The starting design is an antibody Fv, a paired heavy and light variable domain, directed at a bacterial rubrerythrin diiron-binding domain-containing protein.

Target sequence: MSHQRNEPLDWNTMSIEDVLLLAIEDEEQARDYYRHAAGLTGNAHTRATLLRLSEMEQGHADQLRAELQELQMQKELETGIAD

Starting design: VH: QVQLQQSDAELVKPGASVKISCKASGYSFTKRSMHWVKQKPEQGLEWIGYILIRFNLTKYNEKFKGKATLTADKSSSTAYMQLNSLTSEDSAVYFCKMSPFHYWGQGTTLTVSS VL: DIVMTQSQKFMSTSLGNRVSVTCKASQNVRSLLAWFQQKPGQSPKTLIYSASLRKSGVPDRFTGSGSGTDFTLTINNVQSEDLAEYFCQQEYSPPYTFGGGTKLEIK

Predicted complex (target, then binder):
Amino acid sequence: MSHQRNEPLDWNTMSIEDVLLLAIEDEEQARDYYRHAAGLTGNAHTRATLLRLSEMEQGHADQLRAELQELQMQKELETGIAD
Amino acid sequence: QVQLQQSDAELVKPGASVKISCKASGYSFTKRSMHWVKQKPEQGLEWIGYILIRFNLTKYNEKFKGKATLTADKSSSTAYMQLNSLTSEDSAVYFCKMSPFHYWGQGTTLTVSS
Amino acid sequence: DIVMTQSQKFMSTSLGNRVSVTCKASQNVRSLLAWFQQKPGQSPKTLIYSASLRKSGVPDRFTGSGSGTDFTLTINNVQSEDLAEYFCQQEYSPPYTFGGGTKLEIK
């Protein structure tokens, strides 16, 4: 089978970290989409709104990164001595 | 497991064009971004651009606008970078890199010589 | 463009020591900073993403810290296999620029 399978992700084999990484990617792709659209419009009010939406998506990605950081720290504590 | 396999090294004449491929094997190619990076030993790493495959949306480093064109073929899970009007300054190793899991291709060496 | 500066081009250390590689951004990049390891003839390998998140399979002796403009990769208990060049890259604002690299030697 040579084609890319555009199937749903296999939730059974994905870690919570993988899920969070994919969610971060989704947020940052939306951020980039809005940045791109902002660069194409000639309307100043539309541009300002798109840039605010872009920053909102970055904010969502930042929150997800904080969750990843906490999970990684928790795993290191559960597996014993980090040092 | 995500793997990125790039096309073979190229030796080309100045003024020609080349199309470098990066075939992804793994899950969810269409929901990922593909980045391209140029490396010269004395000039380090330069980001060329990316393609958001889901949206077919490209963004380029200004230095590479008109030089590089990024495309993807969803049916073959392959990203492409075309480099035009080649000069000796384009001789480098070129990498593809997939987000979000930060996988790198093995690199494609391009040599532009007369 | 955001300029990424790695002020130390070369560093030398001994096995078992701690070494810190620094990276400074010309503008705030939040925590959107990655660290890569590259050995001669090889592709870069991602060690750290998002300033402090370790990629799966990377030893915990590699730690990333910092936010905003000042970032540090710390290698604790340096091993012989850590002989490599280390690069930072900001991923906040295109073009996603790289630092100039820091070559680590182990004596």

All structures and changes in binding described here are predicted, not measured. Numbering runs sequentially along each chain, without an antibody numbering scheme. Binder residues are marked heavy or light; all others belong to the target.

The Fv sits on a largely helical surface rich in acidic side chains. Heavy CDR-H1 hydrogen-bonds to Glu25 and Gln29, CDR-H2 covers Gln29, Asp32, Tyr33 and His36, and CDR-H3 rests on Leu21 and Leu22. Light CDR-L1 reaches Glu55, Asp62 and Arg65, CDR-L2 follows the stretch from Arg65 to Glu76, and CDR-L3 meets Arg35 and Gln58. Each variant is made from the best design so far and compared with it.

Problem: Does the light Leu53Thr variant lose or gain affinity?

Solution: It is predicted to lose affinity. Light Leu53, in CDR-L2, lies against Leu68, Gln69 and Gln72. The variant cannot be placed reliably, so its contacts are unknown, but smaller, more polar threonine probably covers this patch less well.

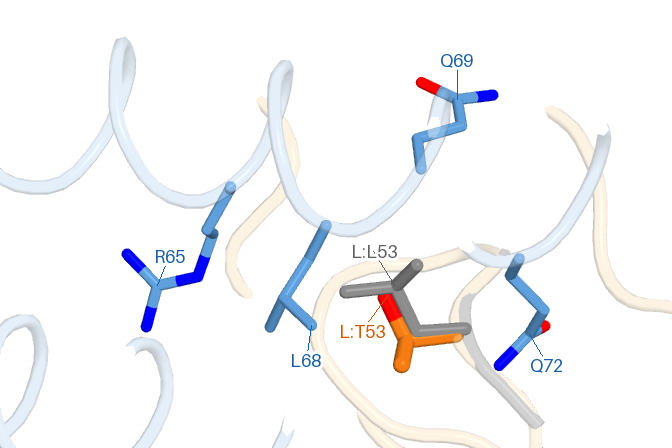
Light Leu53Thr, overlaid on the earlier pose near Arg65, Leu68, Gln69 and Gln72, with the old side chain gray, the new one orange and target residues blue. Only one of the repeated predictions is pictured each time, with dashes for its possible hydrogen bonds; only those that persist from model to model count as bonds in the text.

Problem: Is heavy Arg54Phe expected to keep, gain or lose binding?

Solution: It is likely to keep it. Heavy Arg54, in CDR-H2, only grazes Asp26 and Gln29, and phenylalanine just brushes Gln29. Such marginal contact may explain why the charge is dispensable. Arginine stays.

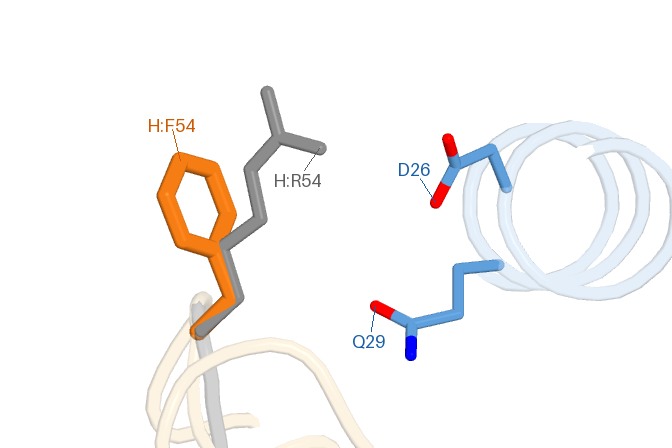
Heavy Arg54Phe beside Asp26 and Gln29.

Problem: Does heavy Ser33Glu + heavy Arg54His reduce affinity?

Solution: Yes, predicted affinity falls, and no dependable pose emerges. Heavy Ser33, in CDR-H1, hydrogen-bonds to Glu25 through both backbone and side chain, whereas heavy Arg54 is peripheral. A glutamate facing Glu25 could be repelled, although the two substitutions are not tested apart.

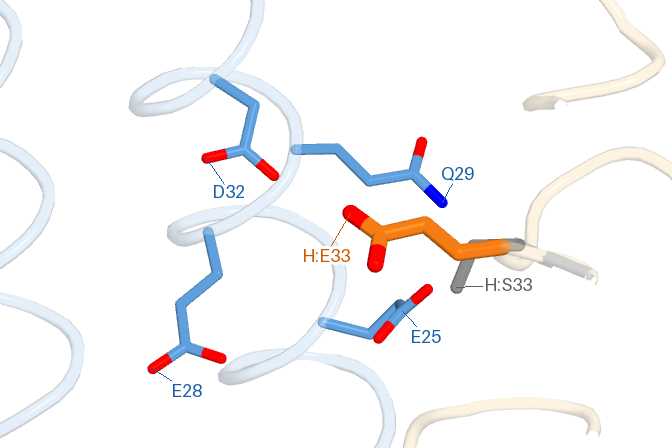
Heavy Ser33Glu, overlaid on the earlier pose near Glu25, Glu28, Gln29 and Asp32.

Problem: Does heavy Tyr50Lys bind less well than the best design so far?

Solution: No, it is predicted to bind about as well. Heavy Tyr50, in CDR-H2, leans on Asp32 and hydrogen-bonds to it; lysine forms a salt bridge there instead. As the Fv resettles, heavy Arg32 pairs with Asp26 and heavy Leu57 moves from Tyr33 to Asp32, but light Arg30 lets go of Gln58 and Asp62. Gains and losses appear to cancel, and tyrosine stays.

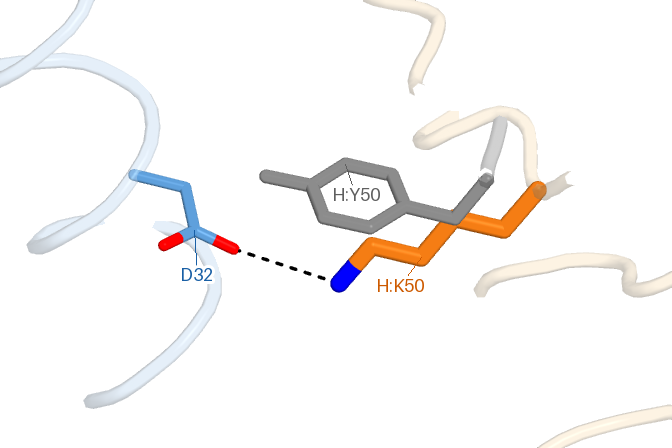
Heavy Tyr50Lys beside Asp32.

Problem: Is heavy Ser33Leu + heavy Phe55Ile better, worse or a tie?

Solution: Worse, by prediction. Leucine cannot supply the side-chain hydrogen bond of heavy Ser33 to Glu25, and isoleucine lacks the flat ring that heavy Phe55, in CDR-H2, lays on Gln29 and Tyr33. Either could matter, and the modelled placement is too uncertain to say more.

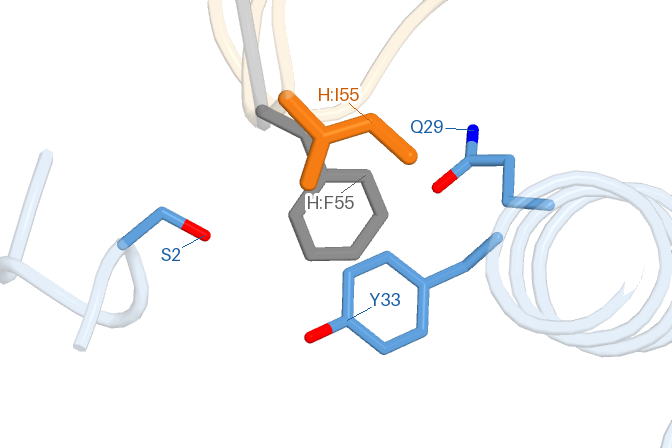
Heavy Phe55Ile with Ser2, Gln29 and Tyr33.

Problem: Does the heavy Tyr50Phe variant lose or gain affinity?

Solution: Neither, in the prediction. The ring still rests against Asp32, while the hydrogen bond disappears with the hydroxyl. That bond therefore seems to add little. The substitution is not kept.

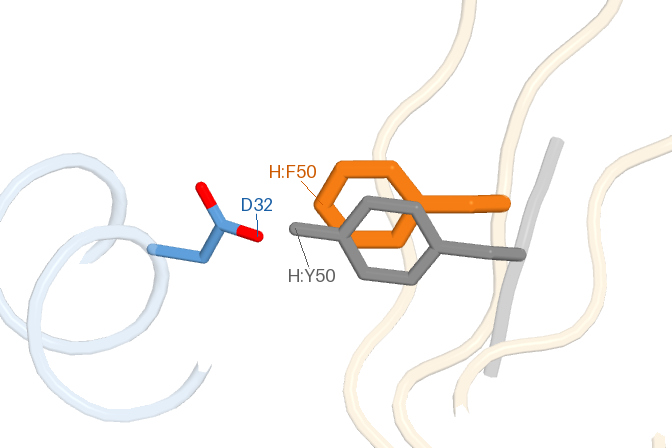
Heavy Tyr50Phe beside Asp32.

Problem: Is heavy Phe101Asn + light Arg30Leu expected to keep, gain or lose binding?

Solution: It is likely to lose binding. Heavy Phe101, in CDR-H3, covers Asp18, Leu21 and Leu22. Light Arg30, in CDR-L1, touches Gln58 and forms salt bridges with Glu55 and Asp62. The variant yields no trustworthy pose. It gives up both a hydrophobic ring and a complementary charge, and their separate costs are unknown.

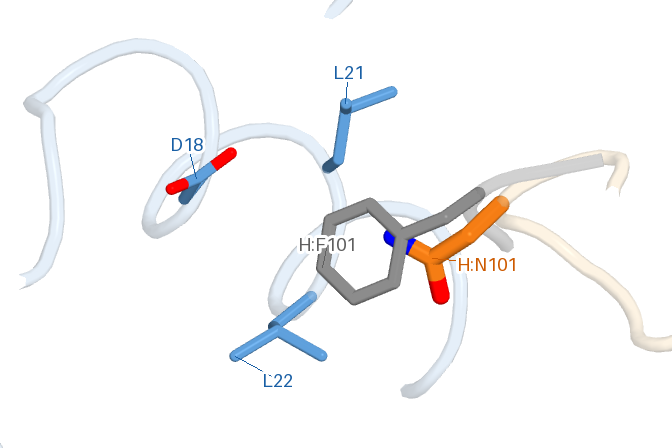
Heavy Phe101Asn, overlaid on the earlier pose near Asp18, Leu21 and Leu22.

Problem: Does light Tyr92Asn reduce affinity?

Solution: No, predicted affinity rises. Light Tyr92, in CDR-L3, touches Gln58 and makes a backbone hydrogen bond to Arg35, while asparagine has no lasting contact. The Fv moves, and heavy Arg32 gains salt bridges with Glu25 and Asp26. Heavy Leu57 trades Tyr33 for Asp32, heavy Tyr50 no longer leans on Asp32, and heavy Pro100 leaves Glu25. The benefit may be indirect, with the smaller side chain allowing a better overall fit. This becomes the best design so far.

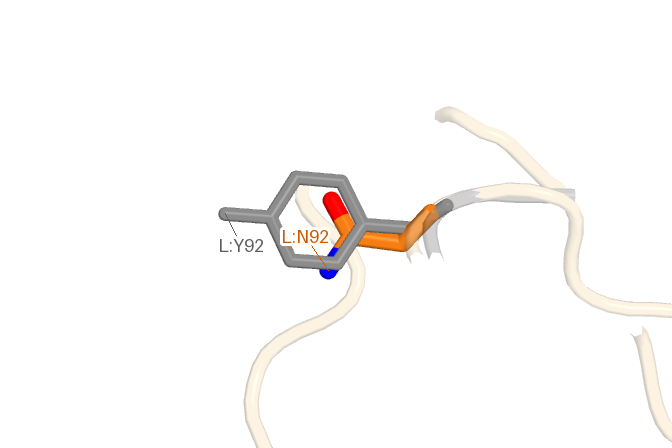
Light Tyr92Asn, with the old binder overlaid on the new pose and no target residue near enough to draw.

Problem: Does light Leu32Asn bind less well than the best design so far?

Solution: Yes, it is predicted to bind less well. Light Leu32, in CDR-L1, lies against Arg65, and asparagine replaces that packing with a hydrogen bond. Elsewhere, light Leu53 gains contact with Leu68, heavy Leu57 leaves Asp32, and light Arg30 moves clear of the like-charged Arg65. Arginine has a long hydrocarbon stem, and covering it may be worth more than a hydrogen bond that water could also provide.

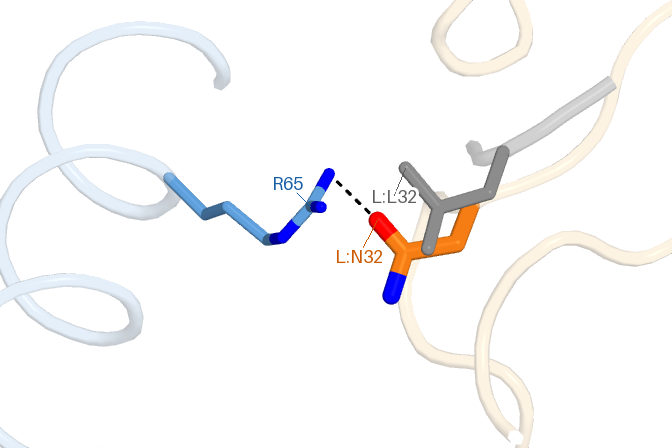
Light Leu32Asn beside Arg65.

Problem: Is heavy Ser33Phe better, worse or a tie?

Solution: The prediction is worse. The hydrogen bonds from heavy Ser33 to Glu25 vanish, and the Fv adopts another orientation, with the ring against Leu21 and Arg65. This single substitution suggests that the site needs a small hydrogen-bond donor, which also fits the glutamate and leucine variants.

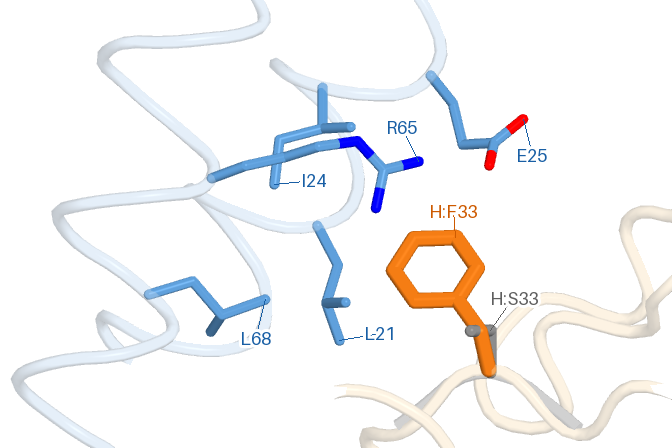
Heavy Ser33Phe, with the old binder overlaid on the new pose, near Leu21, Ile24, Glu25, Arg65 and Leu68.

Problem: Does the heavy Ser99Pro variant lose or gain affinity?

Solution: It is predicted to gain affinity. Serine and proline alike only skim Glu25 from CDR-H3. Light Leu53 moves from Glu17 to Leu68, while hydrogen bonds from light Tyr49 to Asp18 and from the light Ser50 backbone to Gln72 are lost. These contacts do not explain the gain; proline may stiffen the loop in a useful shape. It is carried forward alongside light Asn92.

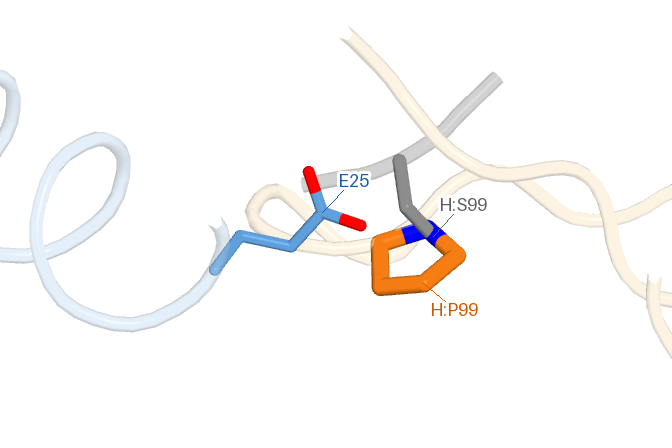
Heavy Ser99Pro beside Glu25.

Problem: Is light Arg54Tyr expected to keep, gain or lose binding?

Solution: It is likely to keep it. Light Arg54, in CDR-L2, makes a backbone hydrogen bond to Gln72 and a salt bridge with Glu76. Tyrosine gives up both and rests against Gln72, which apparently compensates. Arginine is retained.

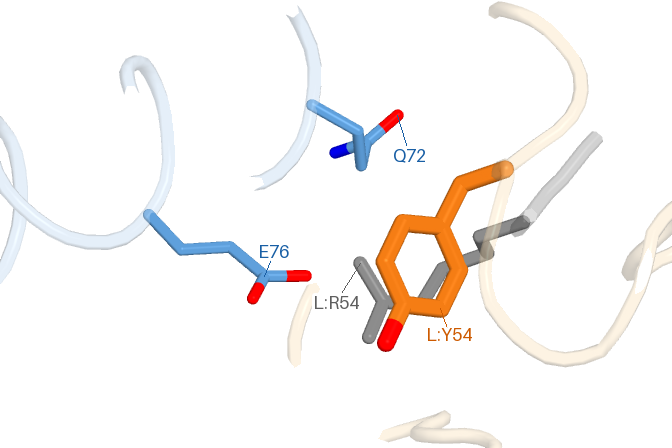
Light Arg54Tyr with Gln72 and Glu76.

Problem: Does heavy Arg54Thr + heavy Pro100Ile reduce affinity?

Solution: No, predicted affinity seems steady. Threonine, like heavy Arg54, hardly reaches Gln29. In CDR-H3, heavy Pro100 contacts Leu21, Leu22 and Glu25, and isoleucine contacts Leu21, Ile24 and Glu25. One nonpolar surface seems to stand in for another, and neither substitution is kept.

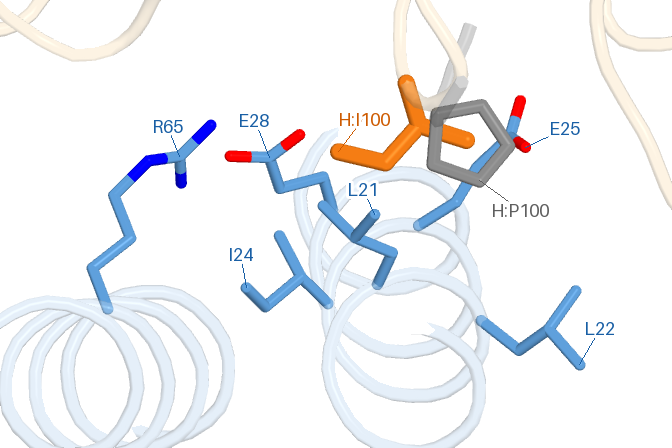
Heavy Pro100Ile among Leu21, Leu22, Ile24, Glu25, Glu28 and Arg65.

Problem: Does heavy Thr30Ser + light Leu53Ile bind less well than the best design so far?

Solution: No, it is predicted to bind better. Heavy position 30, in CDR-H1, has no persistent target contact with either residue. Light Ile53 stays on Leu68 and Gln69 but releases Gln72, and neighboring light Ser52 gains a hydrogen bond to Gln69. Isoleucine branches like the threonine tried earlier but is larger and wholly nonpolar, which may suit this patch. Neither substitution can be credited alone, and both are carried forward.

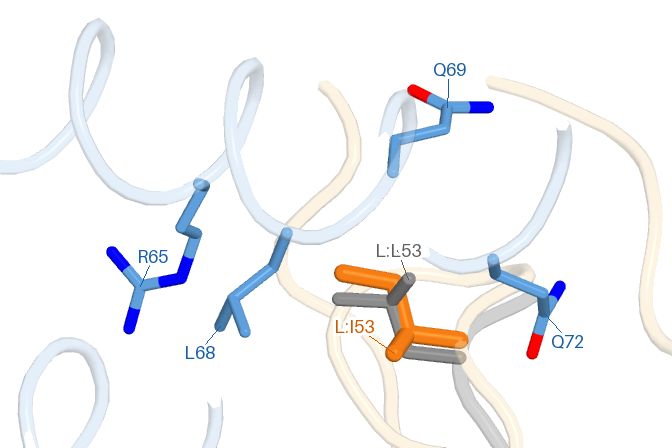
Light Leu53Ile with Arg65, Leu68, Gln69 and Gln72.

Problem: In this updated design, is light Leu32Asn better, worse or a tie?

Solution: Worse again, by prediction. Packing against Arg65 once more gives way to a hydrogen bond, and a new contact between light Arg30 and Gln58 does not make up for it. The repeat supports a preference for nonpolar contact here.

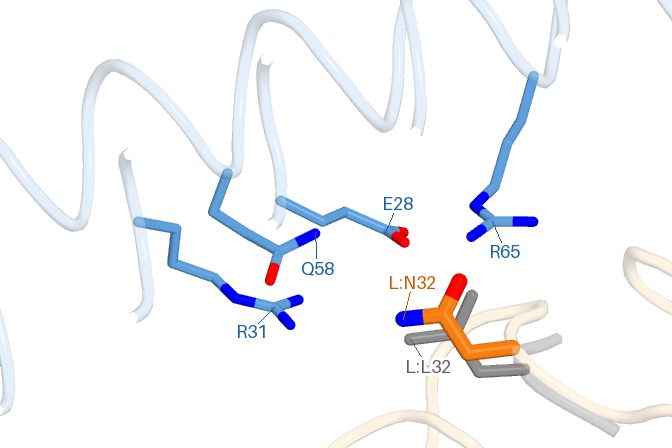
Light Leu32Asn with Glu28, Arg31, Gln58 and Arg65.

Problem: Does the light Asn92Tyr variant lose or gain affinity?

Solution: It is predicted to lose affinity. The restored tyrosine does not recover its original contacts, and neither residue holds on to the target. Direct contacts thus offer no explanation, but the result agrees with the earlier preference for asparagine, which stays.

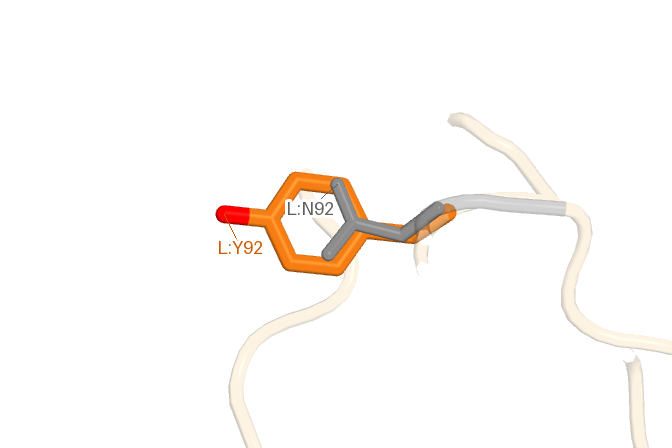
Light Asn92Tyr, with no target residue near enough to draw.

The best design overall carries heavy Thr30Ser + heavy Ser99Pro + light Leu53Ile + light Tyr92Asn. It is predicted to bind far better than the starting design, with moderate confidence in the modelled interface.

Final design: VH: QVQLQQSDAELVKPGASVKISCKASGYSFSKRSMHWVKQKPEQGLEWIGYILIRFNLTKYNEKFKGKATLTADKSSSTAYMQLNSLTSEDSAVYFCKMPPFHYWGQGTTLTVSS VL: DIVMTQSQKFMSTSLGNRVSVTCKASQNVRSLLAWFQQKPGQSPKTLIYSASIRKSGVPDRFTGSGSGTDFTLTINNVQSEDLAEYFCQQENSPPYTFGGGTKLEIK

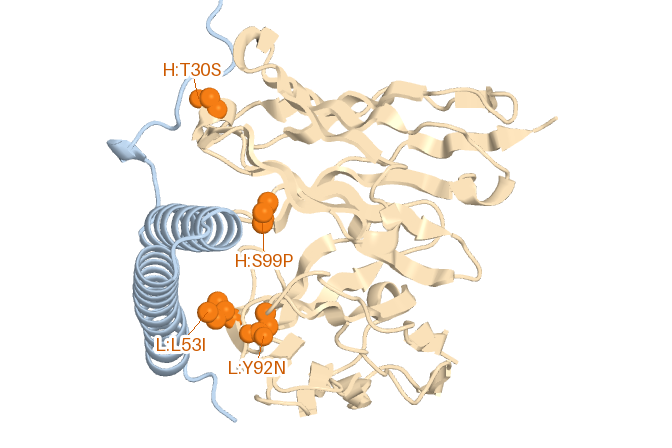
The final complex, with the target pale blue, the binder pale orange and the side chains that differ from the start as orange spheres.

Against this target, the predictions favor small polar and positive side chains at the acidic center: heavy Ser33 hydrogen-bonding to Glu25, and heavy Arg32 pairing with Glu25 and Asp26. Around it they favor nonpolar cover, with light Leu32 on Arg65 and light Ile53 on Leu68 and Gln69. The final model also places heavy Phe101 on Leu9, Asp18 and Leu22, heavy Phe55 on Gln29 and Tyr33, and light Arg30 against Asp62, although these three were changed only in pairs of substitutions.

The predictions also favor proline at heavy 99 and asparagine over tyrosine at light 92, both apparently for indirect reasons. Heavy 50, 54 and 100 and light 54 tolerate alternatives without clear gain. They argue against bulky or acidic residues at heavy 33, against polar replacements at light 32 and 53, and against assuming that a new hydrogen bond or salt bridge will by itself strengthen binding.